Engineer: The target is a subtilisin-like serine protease from Aeropyrum: MTAGIRLYRVYYSTYNDDVHSRIVEELRSRFGVEVRDHRSTVVREFRFVEVLLGEPGREAEIEEAVKSHGDSVFGVKVEWIDTTR

The starting binder is this nanobody, numbered sequentially along its chain: QWQLVESGGGLVQAGGSLRLSCTASGRGFSKLDMGWYRQTAGNEREWVAYILRFGITFYADSVKGRFTISRDNAKNTVYLQMNSLKPEDTAVYYCAAVRLLVGLDFSPEDMDSWGQGTPVTVSS

Co-folded model of the target and the binder:
Amino acid sequence: MTAGIRLYRVYYSTYNDDVHSRIVEELRSRFGVEVRDHRSTVVREFRFVEVLLGEPGREAEIEEAVKSHGDSVFGVKVEWIDTTR
Amino acid sequence: QWQLVESGGGLVQAGGSLRLSCTASGRGFSKLDMGWYRQTAGNEREWVAYILRFGITFYADSVKGRFTISRDNAKNTVYLQMNSLKPEDTAVYYCAAVRLLVGLDFSPEDMDSWGQGTPVTVSS
Repeated sequence: MTAGIRLYRVYYSTYNDDVHSRIVEELRSRFGVEVRDHRSTVVREFRFVEVLLGEPGREAEIEEAVKSHGDSVFGVKVEWIDTTR
Repeated sequence: QWQLVESGGGLVQAGGSLRLSCTASGRGFSKLDMGWYRQTAGNEREWVAYILRFGITFYADSVKGRFTISRDNAKNTVYLQMNSLKPEDTAVYYCAAVRLLVGLDFSPEDMDSWGQGTPVTVSS
């Protein structure tokens, strides 16, 4: 049995792959954590990344980091995942 | 564990409409991501539509503009409203659920639970 999961799931849309790559790089550097990029072959503009930051309460900070990349990024949602409870 | 039961399938003429329902038994429905898939004889299950627990929806290109997925967490139910039906929509339609989405390819292998399926036949 794998230990529980504590991380953020980050969803947004962008048609711009370079903007997406910059967002992923910023999330890694700003929070000093691993970021998993779940690429879609089905809905290419929809982005789904996991930020492996194991502390709750950082949703707004993550959301702002994503939104700061401009008007080509929309539909931003950040979800704290904690399967240990 | 969730049991999923589909209903609403049947025979309809091209251009017609059907509404499929999928009711889940159990607690925690609001924490499930849900989808509809379809399968024709001799083929793999094909993703049709998906709805995340917080309401974002996705559609396969073949059904965009014609099908609408929705959920009612109070009734533990996901709906697929199918309009402007075509003969190529003929299939057995399956409801599926997953607790934590693994990726965005909506692969059938990633689903935790499946319904038994409801047949839809669209006559020309």

Analyst: All structures and binding effects discussed here are computed predictions, not measurements.

Engineer: Binder F106, in CDR3, rests against target V42. Is the F106H variant going to bind worse?

Analyst: Yes, it is predicted to bind worse, and no reliable pose emerges. Histidine is probably too polar for that valine.

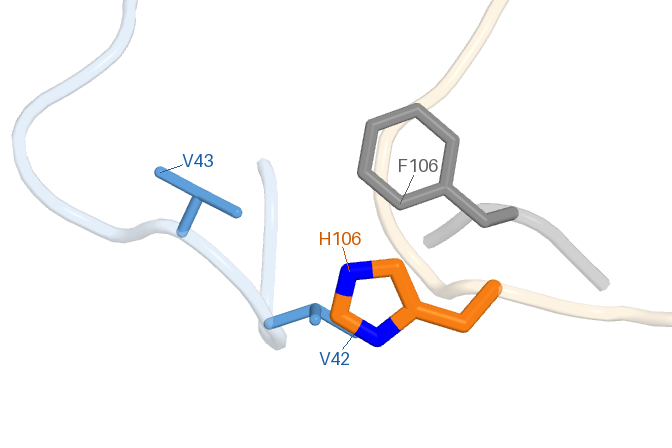
F106H laid onto the earlier pose, with the old side chain gray, the new one orange and target V42 and V43 blue. Each close-up shows one of several predicted models, with close polar atoms joined by dashes; the text goes by what most predictions agree on, which may be fewer bonds.

Engineer: Next door, binder D105 grazes target T41 and V42. What would you expect from D105Y?

Analyst: Expect weaker binding, likely. The binder's placement becomes uncertain, perhaps because a large ring fits poorly beside this target loop.

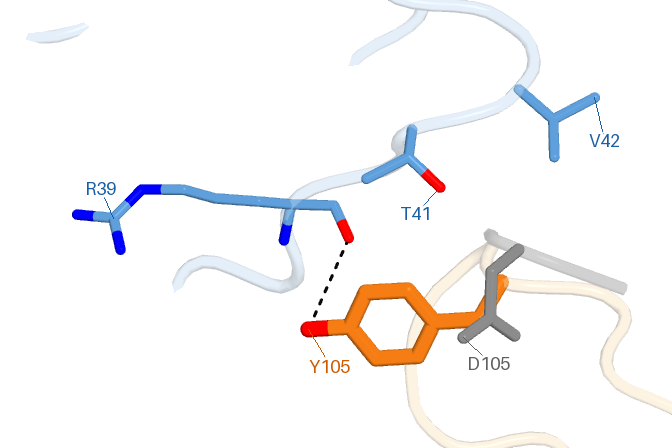
D105Y beside target R39, T41 and V42.

Engineer: In CDR2, R53 forms a salt bridge with target E79 but lies near the target's positive R9. Tighter or looser after R53S?

Analyst: Looser in the prediction, with no dependable pose. Losing the salt bridge probably outweighs any relief from repulsion.

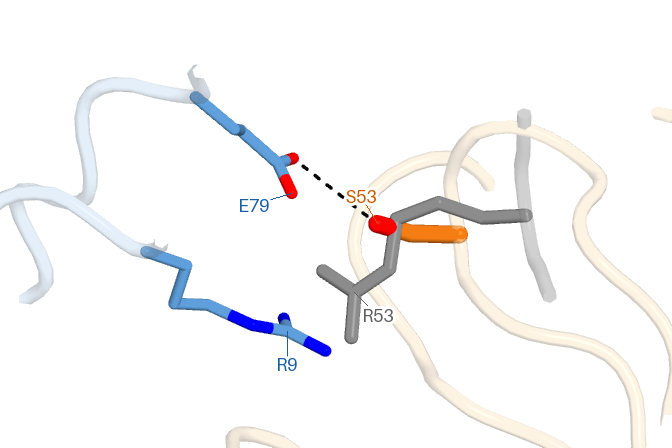
R53S with target R9 and E79.

Engineer: V102 in CDR3 makes a backbone hydrogen bond to target H38. Is V102F going to bind worse?

Analyst: Yes, predicted binding is worse. The ring may be hard to accommodate, but there is no trustworthy pose to show it.

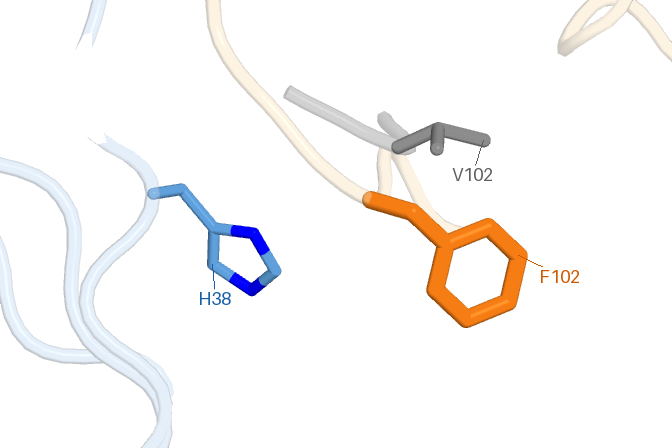
V102F near target H38.

Engineer: What would you expect from V102Q at the same spot?

Analyst: Expect roughly unchanged binding. Glutamine only brushes target R9, H38 and F48, and the hydrogen bond disappears, suggesting that bond is dispensable. Valine stays.

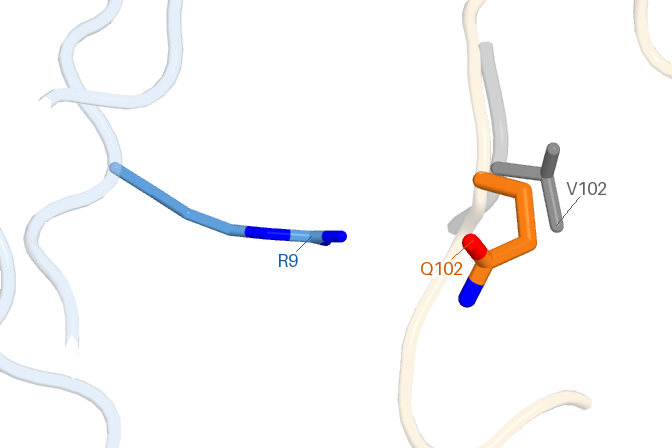
V102Q near target R9.

Engineer: F54 in CDR2 lies against target Y11, K77 and E79. Tighter or looser after F54D?

Analyst: Looser, as computed, with no settled pose. Aspartate could in principle pair with K77, but it gives up the broad aromatic surface and may repel E79.

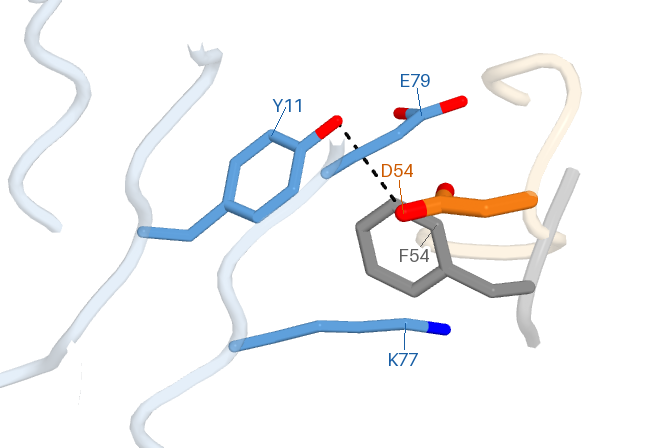
F54D with target Y11, K77 and E79.

Engineer: Nearby, binder L52 also contacts target Y11. Is L52I going to bind worse?

Analyst: No, about equally in the prediction. Isoleucine keeps that contact, so either hydrophobic shape seems acceptable. The starting design remains the running best.

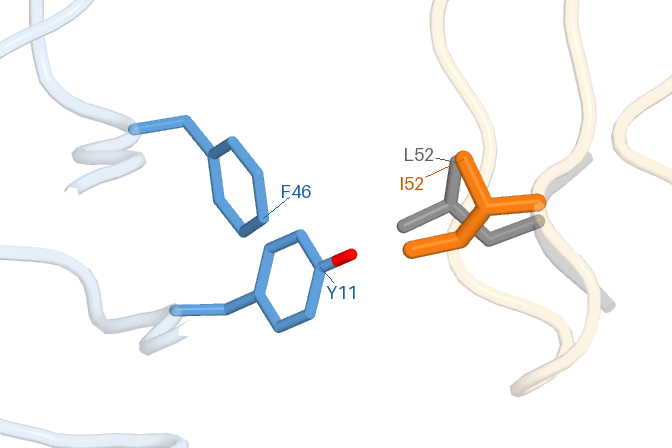
L52I beside target Y11 and F46.

Engineer: What would you expect from R53K+R99L+G103S? Binder R53 pairs with target E79, while in CDR3, R99 has no lasting target contact and G103 skims target H38 and F48.

Analyst: Expect stronger binding, probably, and this becomes the running best. K53 keeps the salt bridge and lies against E79, without the like charge close to target R9. L99 still has no steady partner, and S103 skims F48. Binder L104 and F106 gain contact with target V43, though L104 stops packing against target S40. Reduced repulsion is a plausible reason, but the three mutations cannot be credited separately.

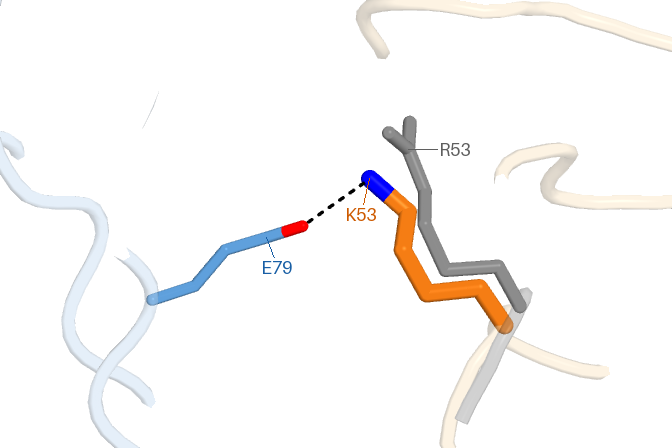
R53K with target E79.

Engineer: In CDR3, L100 contacts target R9 and I81, and L101 has a backbone hydrogen bond to R9. L104 has one to target S40 and nestles against V43, F46 and F48. Tighter or looser after L100I+L101Y+L104E?

Analyst: Far looser by prediction, with no credible pose. Putting glutamate against a hydrophobic patch is a likely cost, though either other mutation could contribute.

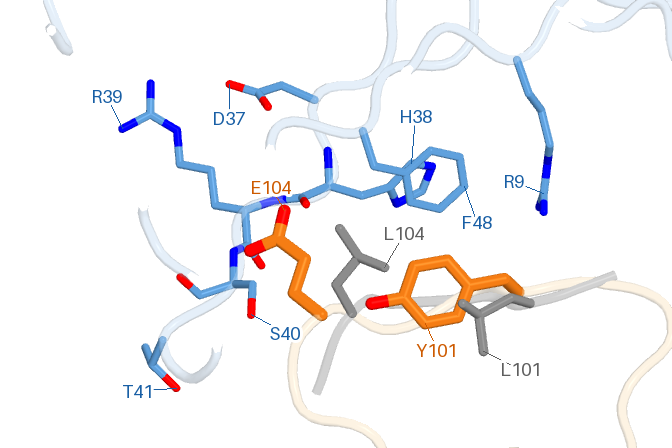
L104E and L101Y laid onto the earlier pose, with target residues including R9, H38, S40 and F48.

Engineer: In the running best, V102 only grazes target H38 and F48. Is V102K going to bind worse?

Analyst: No, it is predicted to bind better and is carried forward. Lysine grazes the same residues, while binder D105 gains a hydrogen bond to target S40. The benefit may be indirect, since lysine's own contacts don't explain it.

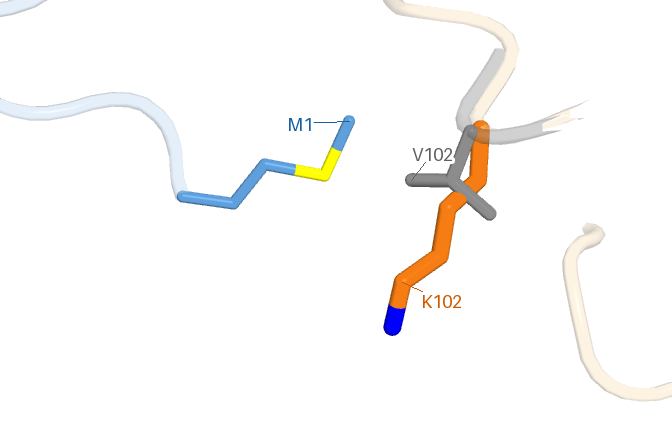
V102K with target M1.

Engineer: Binder F106 now covers target V42 and V43. What would you expect from F106L?

Analyst: Expect weaker binding, likely. Leucine reaches only V42, and the bond between binder D105 and target S40 goes. Taken with the histidine result, this suggests the site needs both size and hydrophobicity.

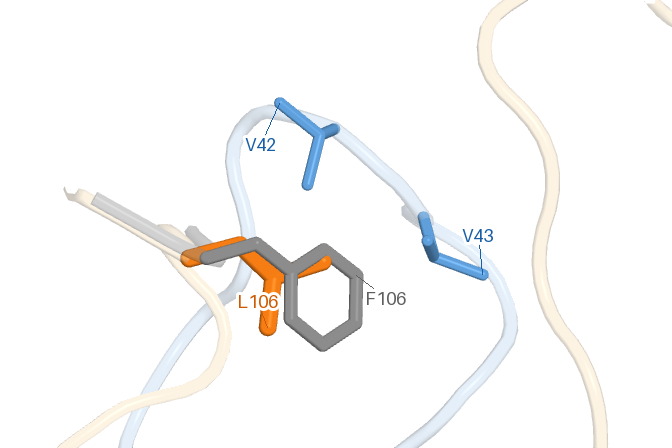
F106L beside target V42 and V43.

Engineer: Binder S103 lightly touches target F48. Tighter or looser after S103V?

Analyst: Looser, as modelled. Valine brushes target H38 instead. Binder K102 gains a backbone hydrogen bond to H38 and L104 leans on target S40, but binder L104 and F106 lose target V43, and D105 loses its S40 bond. The branched side chain may shift the loop unfavorably.

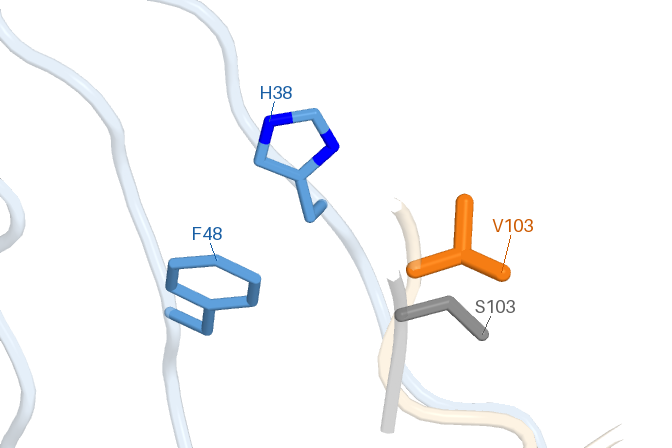
S103V with target H38 and F48.

Engineer: Binder L104 sits against target V43, F46 and F48, with its backbone bonded to S40. Is L104P going to bind worse?

Analyst: No, predicted binding is far better, making this the running best. Proline keeps the hydrogen bond and fits against target H38, S40, F46 and F48. The binder's framework W47 gains target V43, I56 gains target K77, and D105 gains target T41. Binder L52 and I56 lose F46, and D105 loses its S40 bond. Proline restricts the backbone, so it may hold CDR3 in a shape that suits this surface.

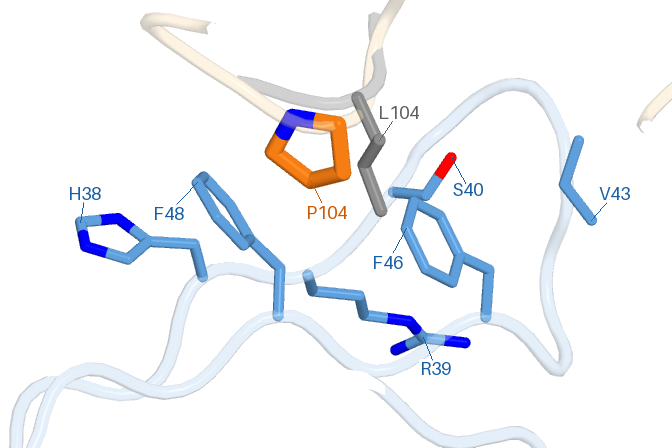
L104P among target H38, R39, S40, V43, F46 and F48.

Engineer: Binder K53 lies along target E79 and forms a salt bridge with it. What would you expect from K53E?

Analyst: Expect much weaker binding. Glutamate pairs with target K77 instead, while binder F54 loses target Y11 and E79, and I56 loses K77. Binder L101 picks up target Y11, F46 and F48, but that doesn't compensate. Repulsion from E79 probably displaces CDR2.

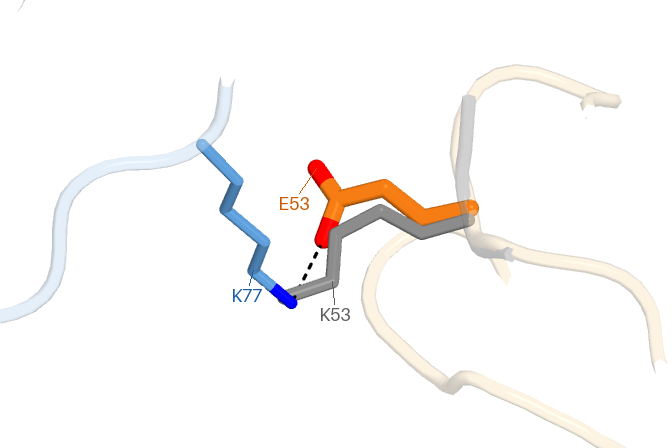
K53E with target K77, the old binder laid onto the new pose.

Engineer: Binder K102 now just skims target F48. Tighter or looser after K102L?

Analyst: Neither, really, in the prediction, so lysine stays. Leucine skims F48 too, while binder L101 gains F48 and L100 loses target R9. A positive charge at 102 seems unnecessary in this background.

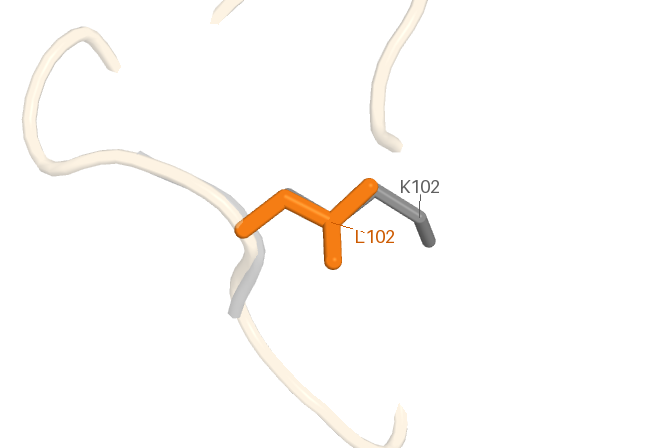
K102L, with no target residue close enough to be drawn.

Engineer: Binder L101 makes its backbone hydrogen bond to target R9. Is L101W going to bind worse?

Analyst: Yes, it is computed to bind worse. Tryptophan keeps the bond and adds contact with target Y11, F46 and F48, but binder D105 stops packing against target T41. Its bulk may strain the loop, so added contact need not help.

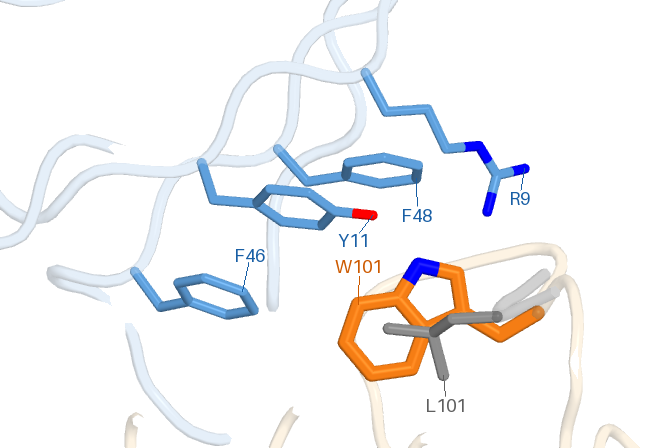
L101W with target R9, Y11, F46 and F48.

Engineer: What would you expect from L101I instead?

Analyst: Expect roughly unchanged binding. Isoleucine retains the bond to target R9 and reaches F48, while binder L52 gains target F46 and P104 gains target R39. These additions apparently matter little, and leucine stays.

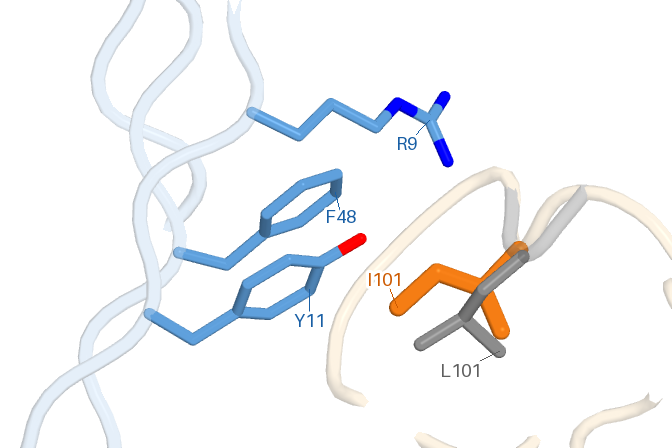
L101I with target R9, Y11 and F48.

Engineer: In CDR2, I56 contacts target G75 and K77. Binder L101 bonds to target R9, and P104 fits against target H38, S40, F46 and F48. Tighter or looser after I56F+L101P+P104L?

Analyst: Neither, really, as predicted, so the running best stands. F56 adds target F46, and L104 contacts target Y11, F46 and F48. The backbone bonds to R9 and S40 survive, while neighboring contacts reshuffle. Since proline at 104 helps so much by itself, the other mutations may offset its removal, but this variant cannot separate their effects.

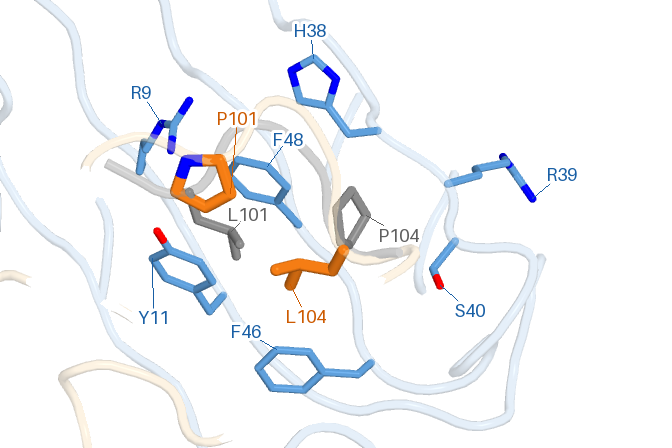
P104L and L101P with target residues including R9, Y11, S40, F46 and F48.

Engineer: Back at binder L101, with its backbone bond to target R9, is L101V going to bind worse?

Analyst: No, about equally by prediction, and it isn't kept. Valine preserves the bond and meets target F48, while binder P104 gains target R39. The backbone seems to matter most here, provided the side chain is modest in size.

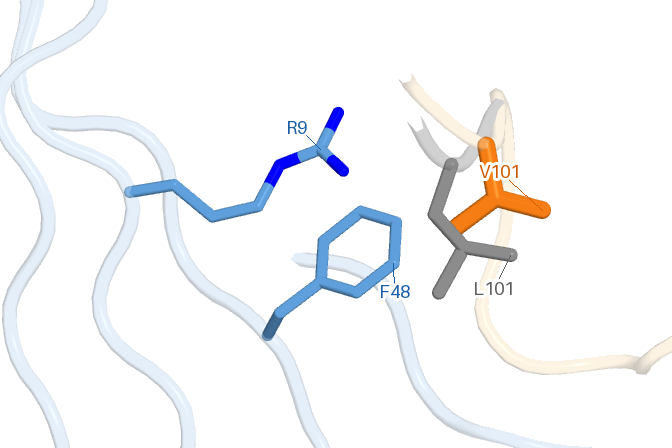
L101V with target R9 and F48.

Engineer: Which design is best overall?

Analyst: The one carrying R53K+R99L+V102K+G103S+L104P, predicted to bind far better than the start, with a confidently modelled interface. Its sequence is: QWQLVESGGGLVQAGGSLRLSCTASGRGFSKLDMGWYRQTAGNEREWVAYILKFGITFYADSVKGRFTISRDNAKNTVYLQMNSLKPEDTAVYYCAAVLLLKSPDFSPEDMDSWGQGTPVTVSS

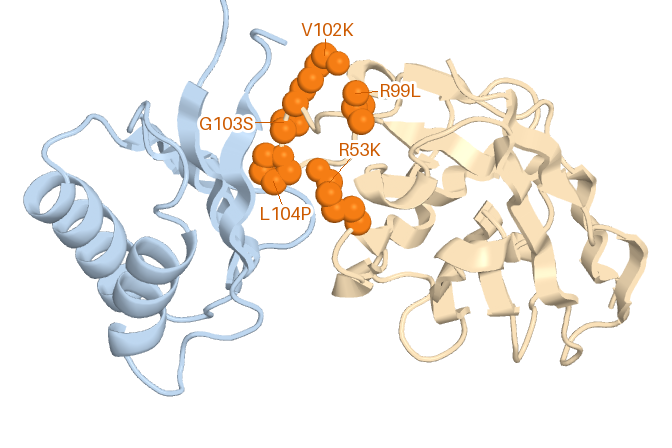
The final complex, with the target pale blue, the binder pale orange and side chains that differ from the start as orange spheres.

Engineer: What does this target want from a binder?

Analyst: The predictions favor hydrophobic cover for target V42, V43, F46 and F48. On the binder, that means proline at 104, keeping its backbone bond to target S40, and phenylalanine at 106, supported by W47 and F58. In CDR2, they favor a positive residue at 53 facing target E79, with F54 against target Y11, K77 and E79, and I56 alongside. In CDR3, L100 covers target R9 and I81, the backbone at 101 bonds to R9, and D105 hydrogen-bonds to target T41.

Binder positions 52, 101 and 102 tolerate some substitution. The predictions disfavor acidic residues at 53 and 54, and possibly 104, along with serine at 53, valine at 103, bulky aromatics at 101, 102 or 105, and smaller or more polar residues at 106.